# Designing a minibinder for a LysR family regulator

The target is a transcriptional regulator of the LysR family from Methanopyri, possibly a single domain of it.

Target sequence: MRLDVDVAIRVNGVLLTPEELELLLKLSEHGSMSKVAEEKGVTRSAVHKRIRNLEERLGCRLVESSPLGSYLTEHGRRIVIKYVNAKARLSRTETTVACSETVIEDVLAALGREHDVDVIVPPHEKMRRVEADVVVPDDPVIVFDRSDEAVGEPVVVRRTRLVRVGDGSGFVEVPGSAQRIYLTDLRNREEIRPKMRVSYYASALEAVRDGGMWTVVPEELAPEGDDPGPHYTVMALPLTRDGEDLLDVLEG

Starting binder: SAEEKFKKKYKNLKKFVQLAVADAGDAYESAANEIIEFYKLAADFLKNKITDEKKRKKLLKELIDLAKEHHKEYPKVITDEAYEKILEILEKV

Modelled complex:
């Protein structure tokens, strides 16, 4: 469910609706009633009529027209500025941490119940491109690849290693995960072709439950796993200044 | 600028190589392959993002010199074979 906040403004006892305020804002942005009409799928005459109705109710001009275009008057500008400022104060953009499922518990514990932080868990493969204030990919290669986008140096969240789960010959791959690290030695000795690809380690664990397939997952997710691979480091990379402010809390 | 972004990548290459070696312990082959991937990503950046050939060749020389230093510093991980693979990658830039 997506929730949006709208603002109404009362000017000298006259209520201006969000729709009327947006009309004035769009006019100031375009400088043309025709362009506003086009954007809204109505006639220029309809736009003009709505503005005149508002002006009559307020008892003052909000828009002037000339051969050069349509402009807000000083009164119109003051209203639009107040509207824009009020919307900005009510619209809060939460700081977003996009983390791998490998460290979701670490991240949630570190951030607690902070009201201004959203935590999302994209599929591992999406970590290459996801937009967030902080990204915490499972694979260090993704952190290195994205490091030129960063506003600061990465920090260590956790060291871990992958363990083997399941019996059988069919490999369940989690693209974009640290499975690449585990598989390096095995691919030098034998061919491994994925029988199935899933977006999350949790899905891989579900897939191998009934036998015939195997996967590798972080040891924290499968205490019963065996044949541990080499350790690797899960790092947080700050993509914005707001994200950089969270790094001390995220560092393990 | 692309050059400033490459300087960040170069600095991080040193750091990430150190981390890969430290994390791997005795898993030398896994560490080597990870380091080869870091060099591949750095080389791809030079090839695709540094359009001035003169600047690209200068920065490439810095990568080649760094690869020599890493080969000397971590000979158990960056063996002659791994070093040769890194040089093959850099040659394509």
């Amino acid at each position: 469910m997506r929730l949006d906040v709208d603002v109404a403004i009362r000017v000298n006892g006259v209520l201006l609706t969000p729709e009327e305020l947006e009309l004035l804002l769009k006019l100031s942005e375009h400088g043309s009633m025709s362009k506003v009409a086009e954007e809204k799928g109505v006639t220029r005459s309809a736009v003009h009529k709505r503005i005149r109705n508002l002006e009559e109710r307020l008892g003052c001009r909000l828009v002037e027209s000339s051969p050069l275009g349509s402009y807000l008057t000083e009164h119109g500008r003051r209203i639009v500025i107040k509207y824009v400022n009020a919307k900005a104060r009510l619209s809060r953009t939460e700081t977003t941490v996009a983390c791998s499922e490998t460290v979701i518990e670490d991240v949630l514990a570190a951030l607690g119940r902070e009201h201004d932080v959203d935590v999302i868990v994209p599929p591992h493969e999406k970590m290459r491109r996801v937009e967030a204030d902080v990204v915490v990919p499972d694979d260090p290669v993704i952190v290195f690849d994205r490091s030129d986008e960063a506003v600061g140096e990465p920090v260590v969240v956790r060291r871990t290693r992958l363990v083997r789960v399941g019996d059988g010959s069919g490999f369940v791959e989690v693209p974009g995960s640290a499975q690449r690290i585990y598989l390096t030695d095995l691919r030098n000795r034998e061919e491994i072709r994925p029988k199935m690809r899933v977006s999350y380690y949790a899905s891989a664990l579900e897939a191998v439950r009934d036998g015939g397939m195997w996967t590798v997952v972080p040891e924290e997710l499968a205490p019963e796993g065996d044949d541990p691979g080499p350790h690797y480091t899960v790092m947080a990379l700050p993509l914005t200044r707001d994200g950089e402010d969270l790094l001390d809390v995220l560092e393990g | 600028s692309a050059e400033e972004k490459f300087k960040k990548k170069y600095k991080n290459l040193k750091k990430f190589v150190q981390l890969a070696v430290a994390d791997a312990g005795d898993a030398y082959e896994s560490a080597a392959n990870e380091i080869i991937e870091f060099y591949k990503l750095a080389a791809d950046f030079l090839k695709n993002k540094i359009t001035d050939e003169k600047k690209r060749k200068k920065l490439l020389k810095e990568l080649i010199d760094l690869a020599k230093e890493h080969h000397k510093e971590y000979p158990k991980v960056i063996t002659d074979e791994a070093y040769e693979k890194i040089l093959e990658i850099l040659e394509k830039v």

All structures and binding changes here are computed predictions, not laboratory measurements.

## Variant 1

Problem: The starting binder is the incumbent, the best design so far. Its Lys9, in helix 1, forms a salt bridge with target Asp148, packs against Phe144 and hydrogen-bonds to the backbone of Phe144 and Asp145. Would glutamate in place of Lys9 outcompete the incumbent?

Solution: No, it is predicted to lose badly. No reliable binding arrangement emerges, probably because a negative charge now faces two target aspartates.

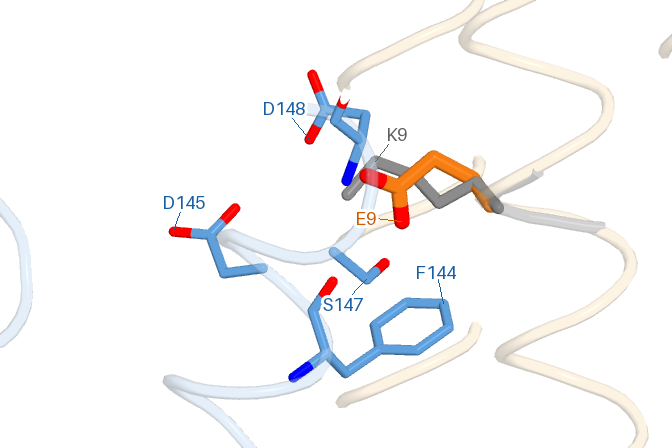
Glutamate (orange) in place of Lys9 (gray), overlaid on the earlier pose, with target Phe144, Asp145, Ser147 and Asp148 in blue. Only one of the repeated predictions is pictured each time, with dashes for its possible hydrogen bonds; the text counts only contacts that most of the models share.

## Variant 2

Problem: Binder Lys5, in helix 1, rests against target Asp148. Should I expect tyrosine in its place to boost binding?

Solution: No, expect a decline. Tyrosine keeps the contact, so the missing positive charge may be what matters.

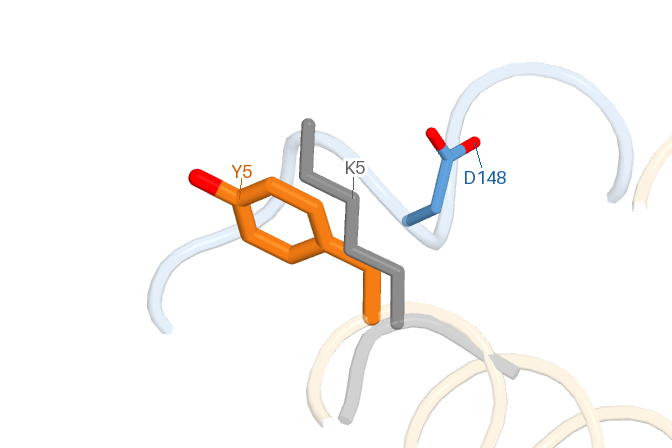
Tyrosine in place of Lys5, with target Asp148.

## Variant 3

Problem: Binder Leu41, in helix 2, packs against target Phe144 and Asp145. What is the expected affinity change with phenylalanine in its place?

Solution: A predicted decrease. The ring also reaches target Val141, but binder Lys5 loses its contact and Asp23 loses a hydrogen bond. The extra bulk may nudge the binder out of position.

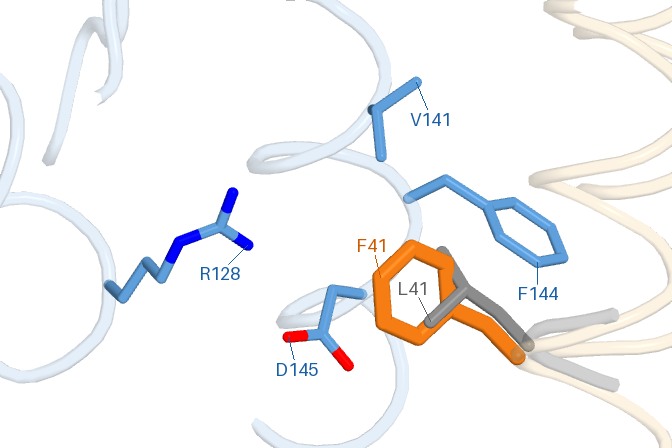
Phenylalanine in place of Leu41, with target Val141, Phe144 and Asp145.

## Variant 4

Problem: Binder Lys9 pairs with target Asp148, while Glu29, in helix 2, hydrogen-bonds to target Asn188 and lies near Asp185. Does leucine in place of both enhance predicted affinity?

Solution: No, predicted affinity is diminished. Leu29 touches Asn188, and Leu9 keeps only the packing on target Phe144. The lost salt bridge and hydrogen bonds at position 9 are plausible causes, though the swaps are not separated here.

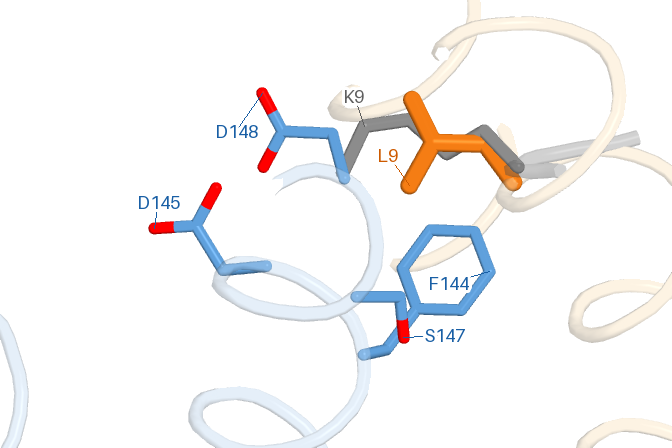
Leucine in place of Lys9, with target Phe144, Asp145 and Asp148.

## Variant 5

Problem: Binder Asn12, in helix 1, touches target Phe144, and Ser30, in helix 2, grazes Ile181, Thr184, Asp185 and Pro230. With lysine in place of Asn12 and tyrosine in place of Ser30, is affinity lost?

Solution: Yes, the predicted loss is large. Lys12 meets target Phe144 and Ser147, and Tyr30 meets Thr184 and Pro230, but binder Lys15 and Asp23 each lose a hydrogen bond. Either a poorly placed charge or crowding could be responsible.

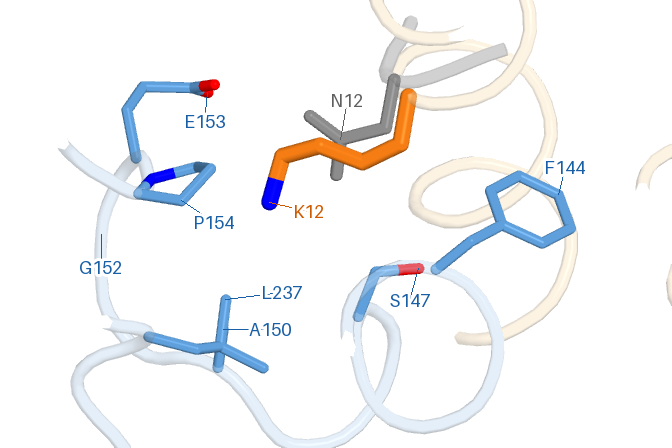
Lysine in place of Asn12, with target Phe144, Ser147, Pro154 and Leu237.

## Variant 6

Problem: Binder Phe38, in helix 2, sits against target Val141 and Phe144. Would tryptophan in its place outcompete the incumbent?

Solution: No, it would likely lose. Tryptophan gives up Val141, and contacts rearrange around binder Asp23 and Ala27, suggesting that the larger ring fits poorly.

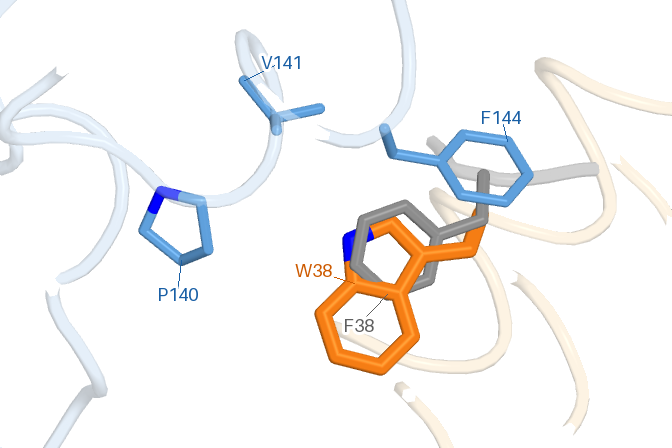
Tryptophan in place of Phe38, with target Pro140, Val141 and Phe144.

## Variant 7

Problem: Binder Leu13, in helix 1, contacts target Phe144. Should I expect phenylalanine in its place to boost binding?

Solution: No, expect a steep decline. The ring still meets Phe144, but the binder shifts, and its Lys11, Asn12 and Lys15 each lose an interaction. There seems to be no room for a ring here.

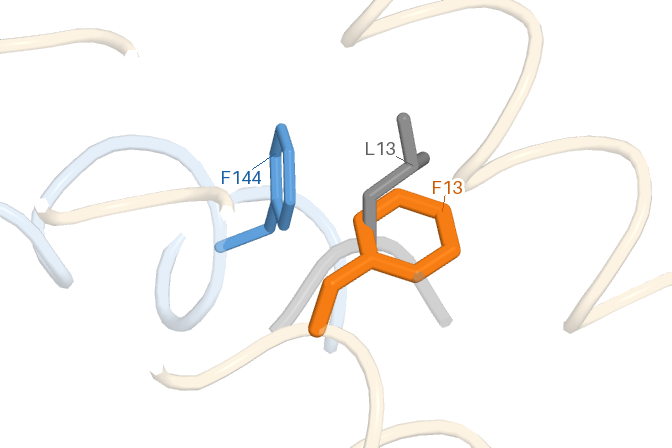
Phenylalanine in place of Leu13, with target Phe144.

## Variant 8

Problem: In helix 1, binder Leu19 touches target Met235. Binder Asp23 forms a salt bridge with target Arg159, hydrogen-bonds to Thr233 and packs against His231 and Tyr232. What is the expected affinity change with tyrosine in place of both?

Solution: A predicted decrease. Tyr19 still touches Met235, but Tyr23 merely leans on Arg159 and Thr233. Losing the polar network probably hurts, although neither swap is tried alone.

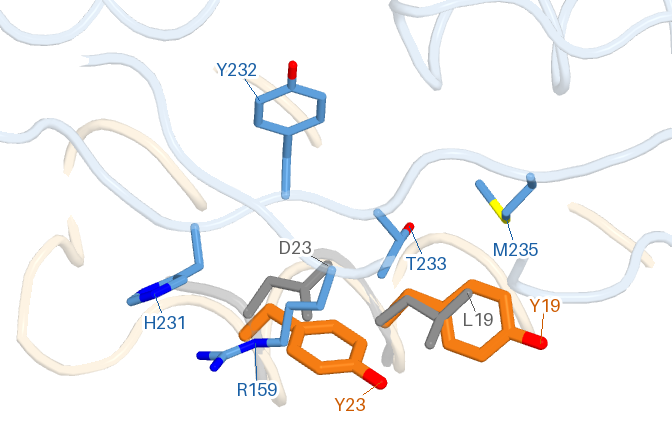
Tyrosines in place of Leu19 and Asp23, with target Arg159, Thr233 and Met235.

## Variant 9

Problem: Binder Lys5 touches target Asp148, and Leu13 touches Phe144. Do proline in place of Lys5 and serine in place of Leu13 enhance predicted affinity?

Solution: No, predicted affinity is greatly diminished, with no dependable model of the complex. Proline may disturb helix 1, and serine offers little nonpolar surface. Either could contribute.

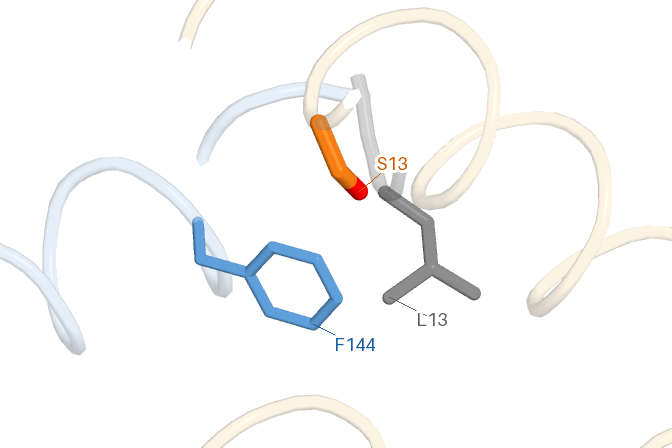
Serine in place of Leu13, with target Phe144.

## Variant 10

Problem: In helix 1, binder Lys15 hydrogen-bonds to the backbone of target Pro154, and Phe16 nestles among Val143, Phe144, Pro154 and Met235. With arginine in place of Lys15 and lysine in place of Phe16, is affinity lost?

Solution: Yes, predicted affinity falls sharply, and the binder's placement becomes uncertain. A charge in that hydrophobic pocket is the likelier cause, but the swaps come together.

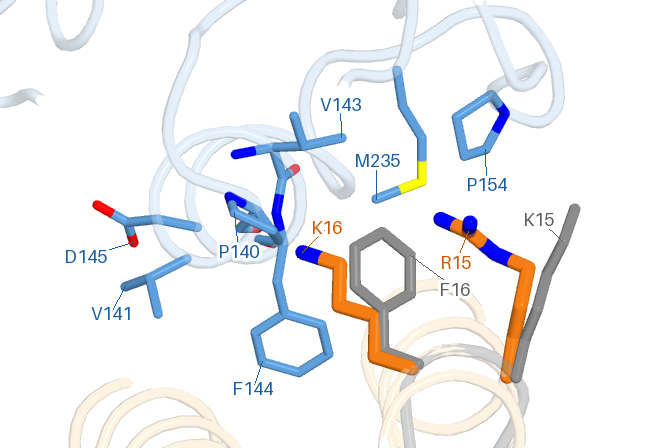
Arginine in place of Lys15 and lysine in place of Phe16, overlaid on the earlier pose, with target Val143, Phe144, Pro154 and Met235.

## Variant 11

Problem: Binder Glu29 hydrogen-bonds to target Asn188 and lies near Asp185. Would leucine in place of Glu29, on its own, outcompete the incumbent?

Solution: Yes, it is predicted to win, and it becomes the incumbent. Leucine only brushes target Thr184, so the gain probably comes from removing repulsion with Asp185. This also points to Leu9 as the liability in variant 4.

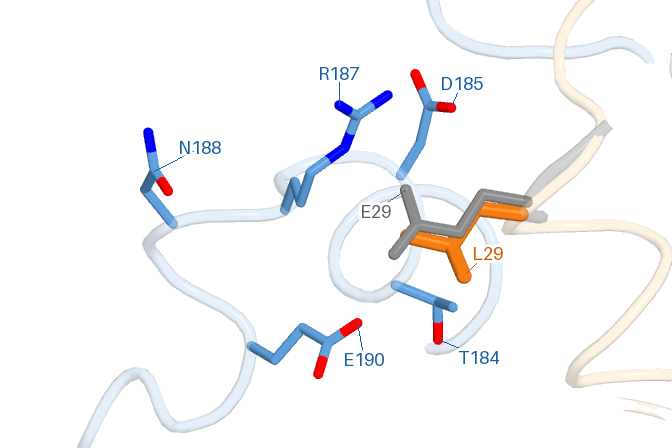
Leucine in place of Glu29, with target Thr184, Asp185 and Asn188.

## Variant 12

Problem: In the incumbent, now carrying Leu29, Ser30 hydrogen-bonds to the backbone of target Ile181. Should I expect alanine in its place to boost binding?

Solution: No, expect little change, so serine stays. Alanine touches target Asp185 instead, and the hydrogen bond appears dispensable.

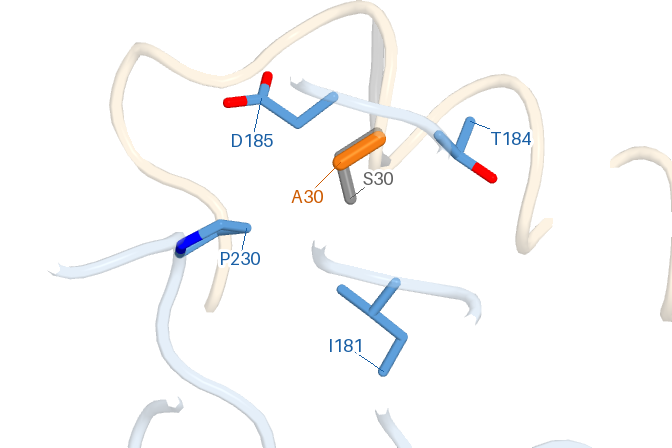
Alanine in place of Ser30, with target Ile181 and Asp185.

## Variant 13

Problem: Binder Lys11, in helix 1, forms a salt bridge with target Glu153. What is the expected affinity change with serine in its place?

Solution: None to speak of is predicted, so lysine stays. Serine makes no lasting contact, suggesting that this bridge adds little, perhaps because water competes for it.

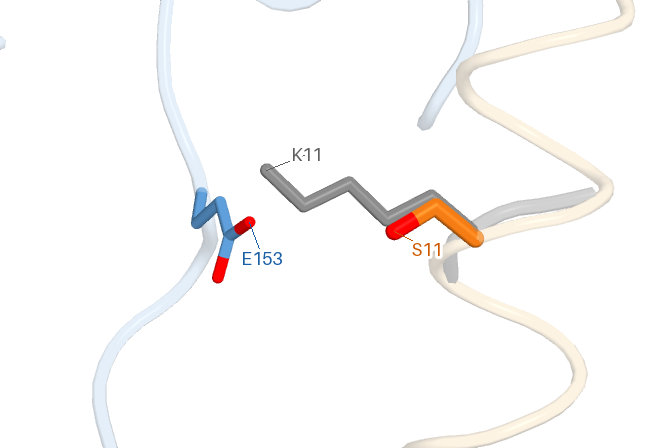
Serine in place of Lys11, with target Glu153.

## Variant 14

Problem: Binder Lys5 lies against target Asp148. Does isoleucine in its place enhance predicted affinity?

Solution: No, predicted affinity is diminished. Like tyrosine, isoleucine keeps the contact without the charge, again suggesting that this acidic patch prefers a positive neighbor.

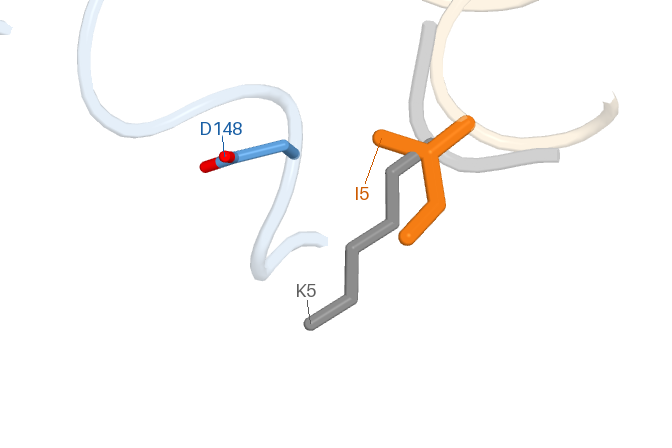
Isoleucine in place of Lys5, with target Asp148.

## Variant 15

Problem: Binder Phe16 contacts target Val143, Phe144, Pro154 and Met235. With valine in its place, is affinity lost?

Solution: Yes, a loss is predicted. Valine reaches only Phe144. It is nonpolar, but apparently too small to fill the pocket.

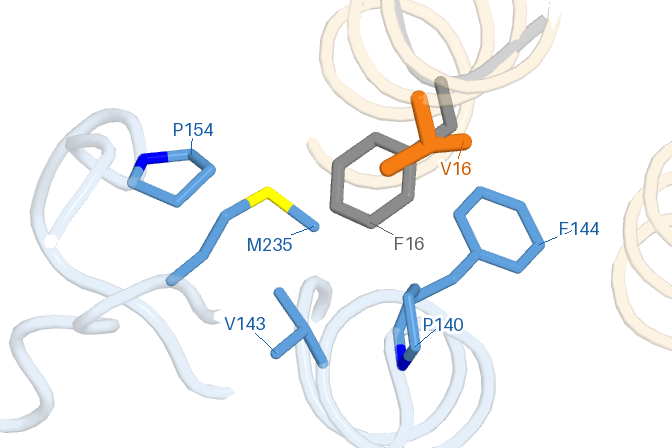
Valine in place of Phe16, with target Val143, Phe144, Pro154 and Met235.

## Variant 16

Problem: In helix 1, binder Lys8 hydrogen-bonds to the backbone of target Ala150, and Asn12 now touches Phe144 and Ser147. Would arginine in place of Lys8, with phenylalanine in place of Asn12, outcompete the incumbent?

Solution: Yes, it is predicted to win, and both swaps are kept. Arg8 retains the hydrogen bond and also packs against Ala150. Phe12 keeps the old contacts and extends to target Pro154 and Leu237, while binder Lys9 gains a hydrogen bond to Ser147. Better nonpolar packing plausibly helps, but neither swap can be credited alone.

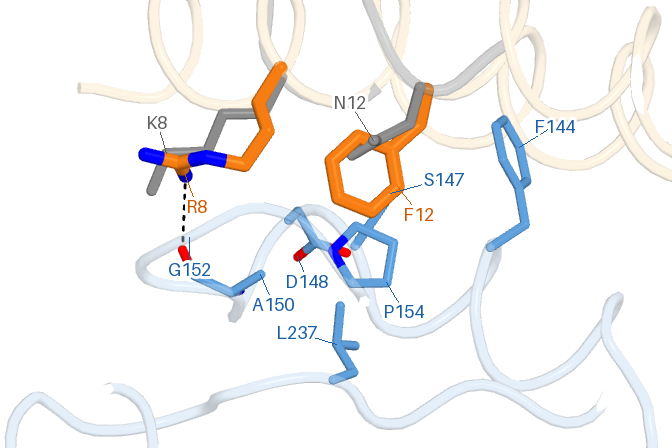
Arginine in place of Lys8 and phenylalanine in place of Asn12, with target Phe144, Ser147, Ala150, Pro154 and Leu237.

## What the target wants

Variant 16 is the best overall. It carries Arg8, Phe12 and Leu29, has a confidently modelled interface and is predicted to bind far better than the starting design.

Final binder: SAEEKFKRKYKFLKKFVQLAVADAGDAYLSAANEIIEFYKLAADFLKNKITDEKKRKKLLKELIDLAKEHHKEYPKVITDEAYEKILEILEKV

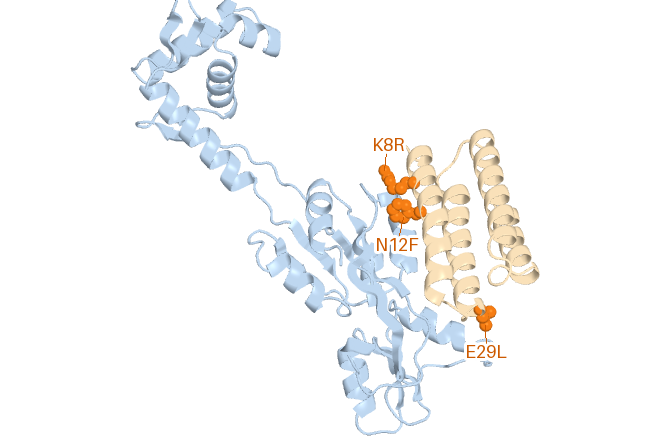
The final complex, with the target pale blue, the binder pale orange and the changed side chains as orange spheres.

The predictions favor a snug nonpolar cluster around target Phe144. That means a large hydrophobic side chain at binder position 16, leucines at 13 and 41, and phenylalanine at 38. Phenylalanine at 12 is favored in combination with arginine at 8.

Around this cluster, they favor matched charges: lysines at binder positions 5 and 9 near target Asp148, and an uncharged residue at 29 near Asp185. Aspartate at 23, facing target Arg159 and Thr233, also looks worth keeping, though it is only changed alongside another swap. Binder positions 11 and 30 tolerate serine and alanine, respectively.

The predictions argue against acids facing the target's aspartates, a small or charged residue at binder position 16, and extra bulk at 13, 38 or 41.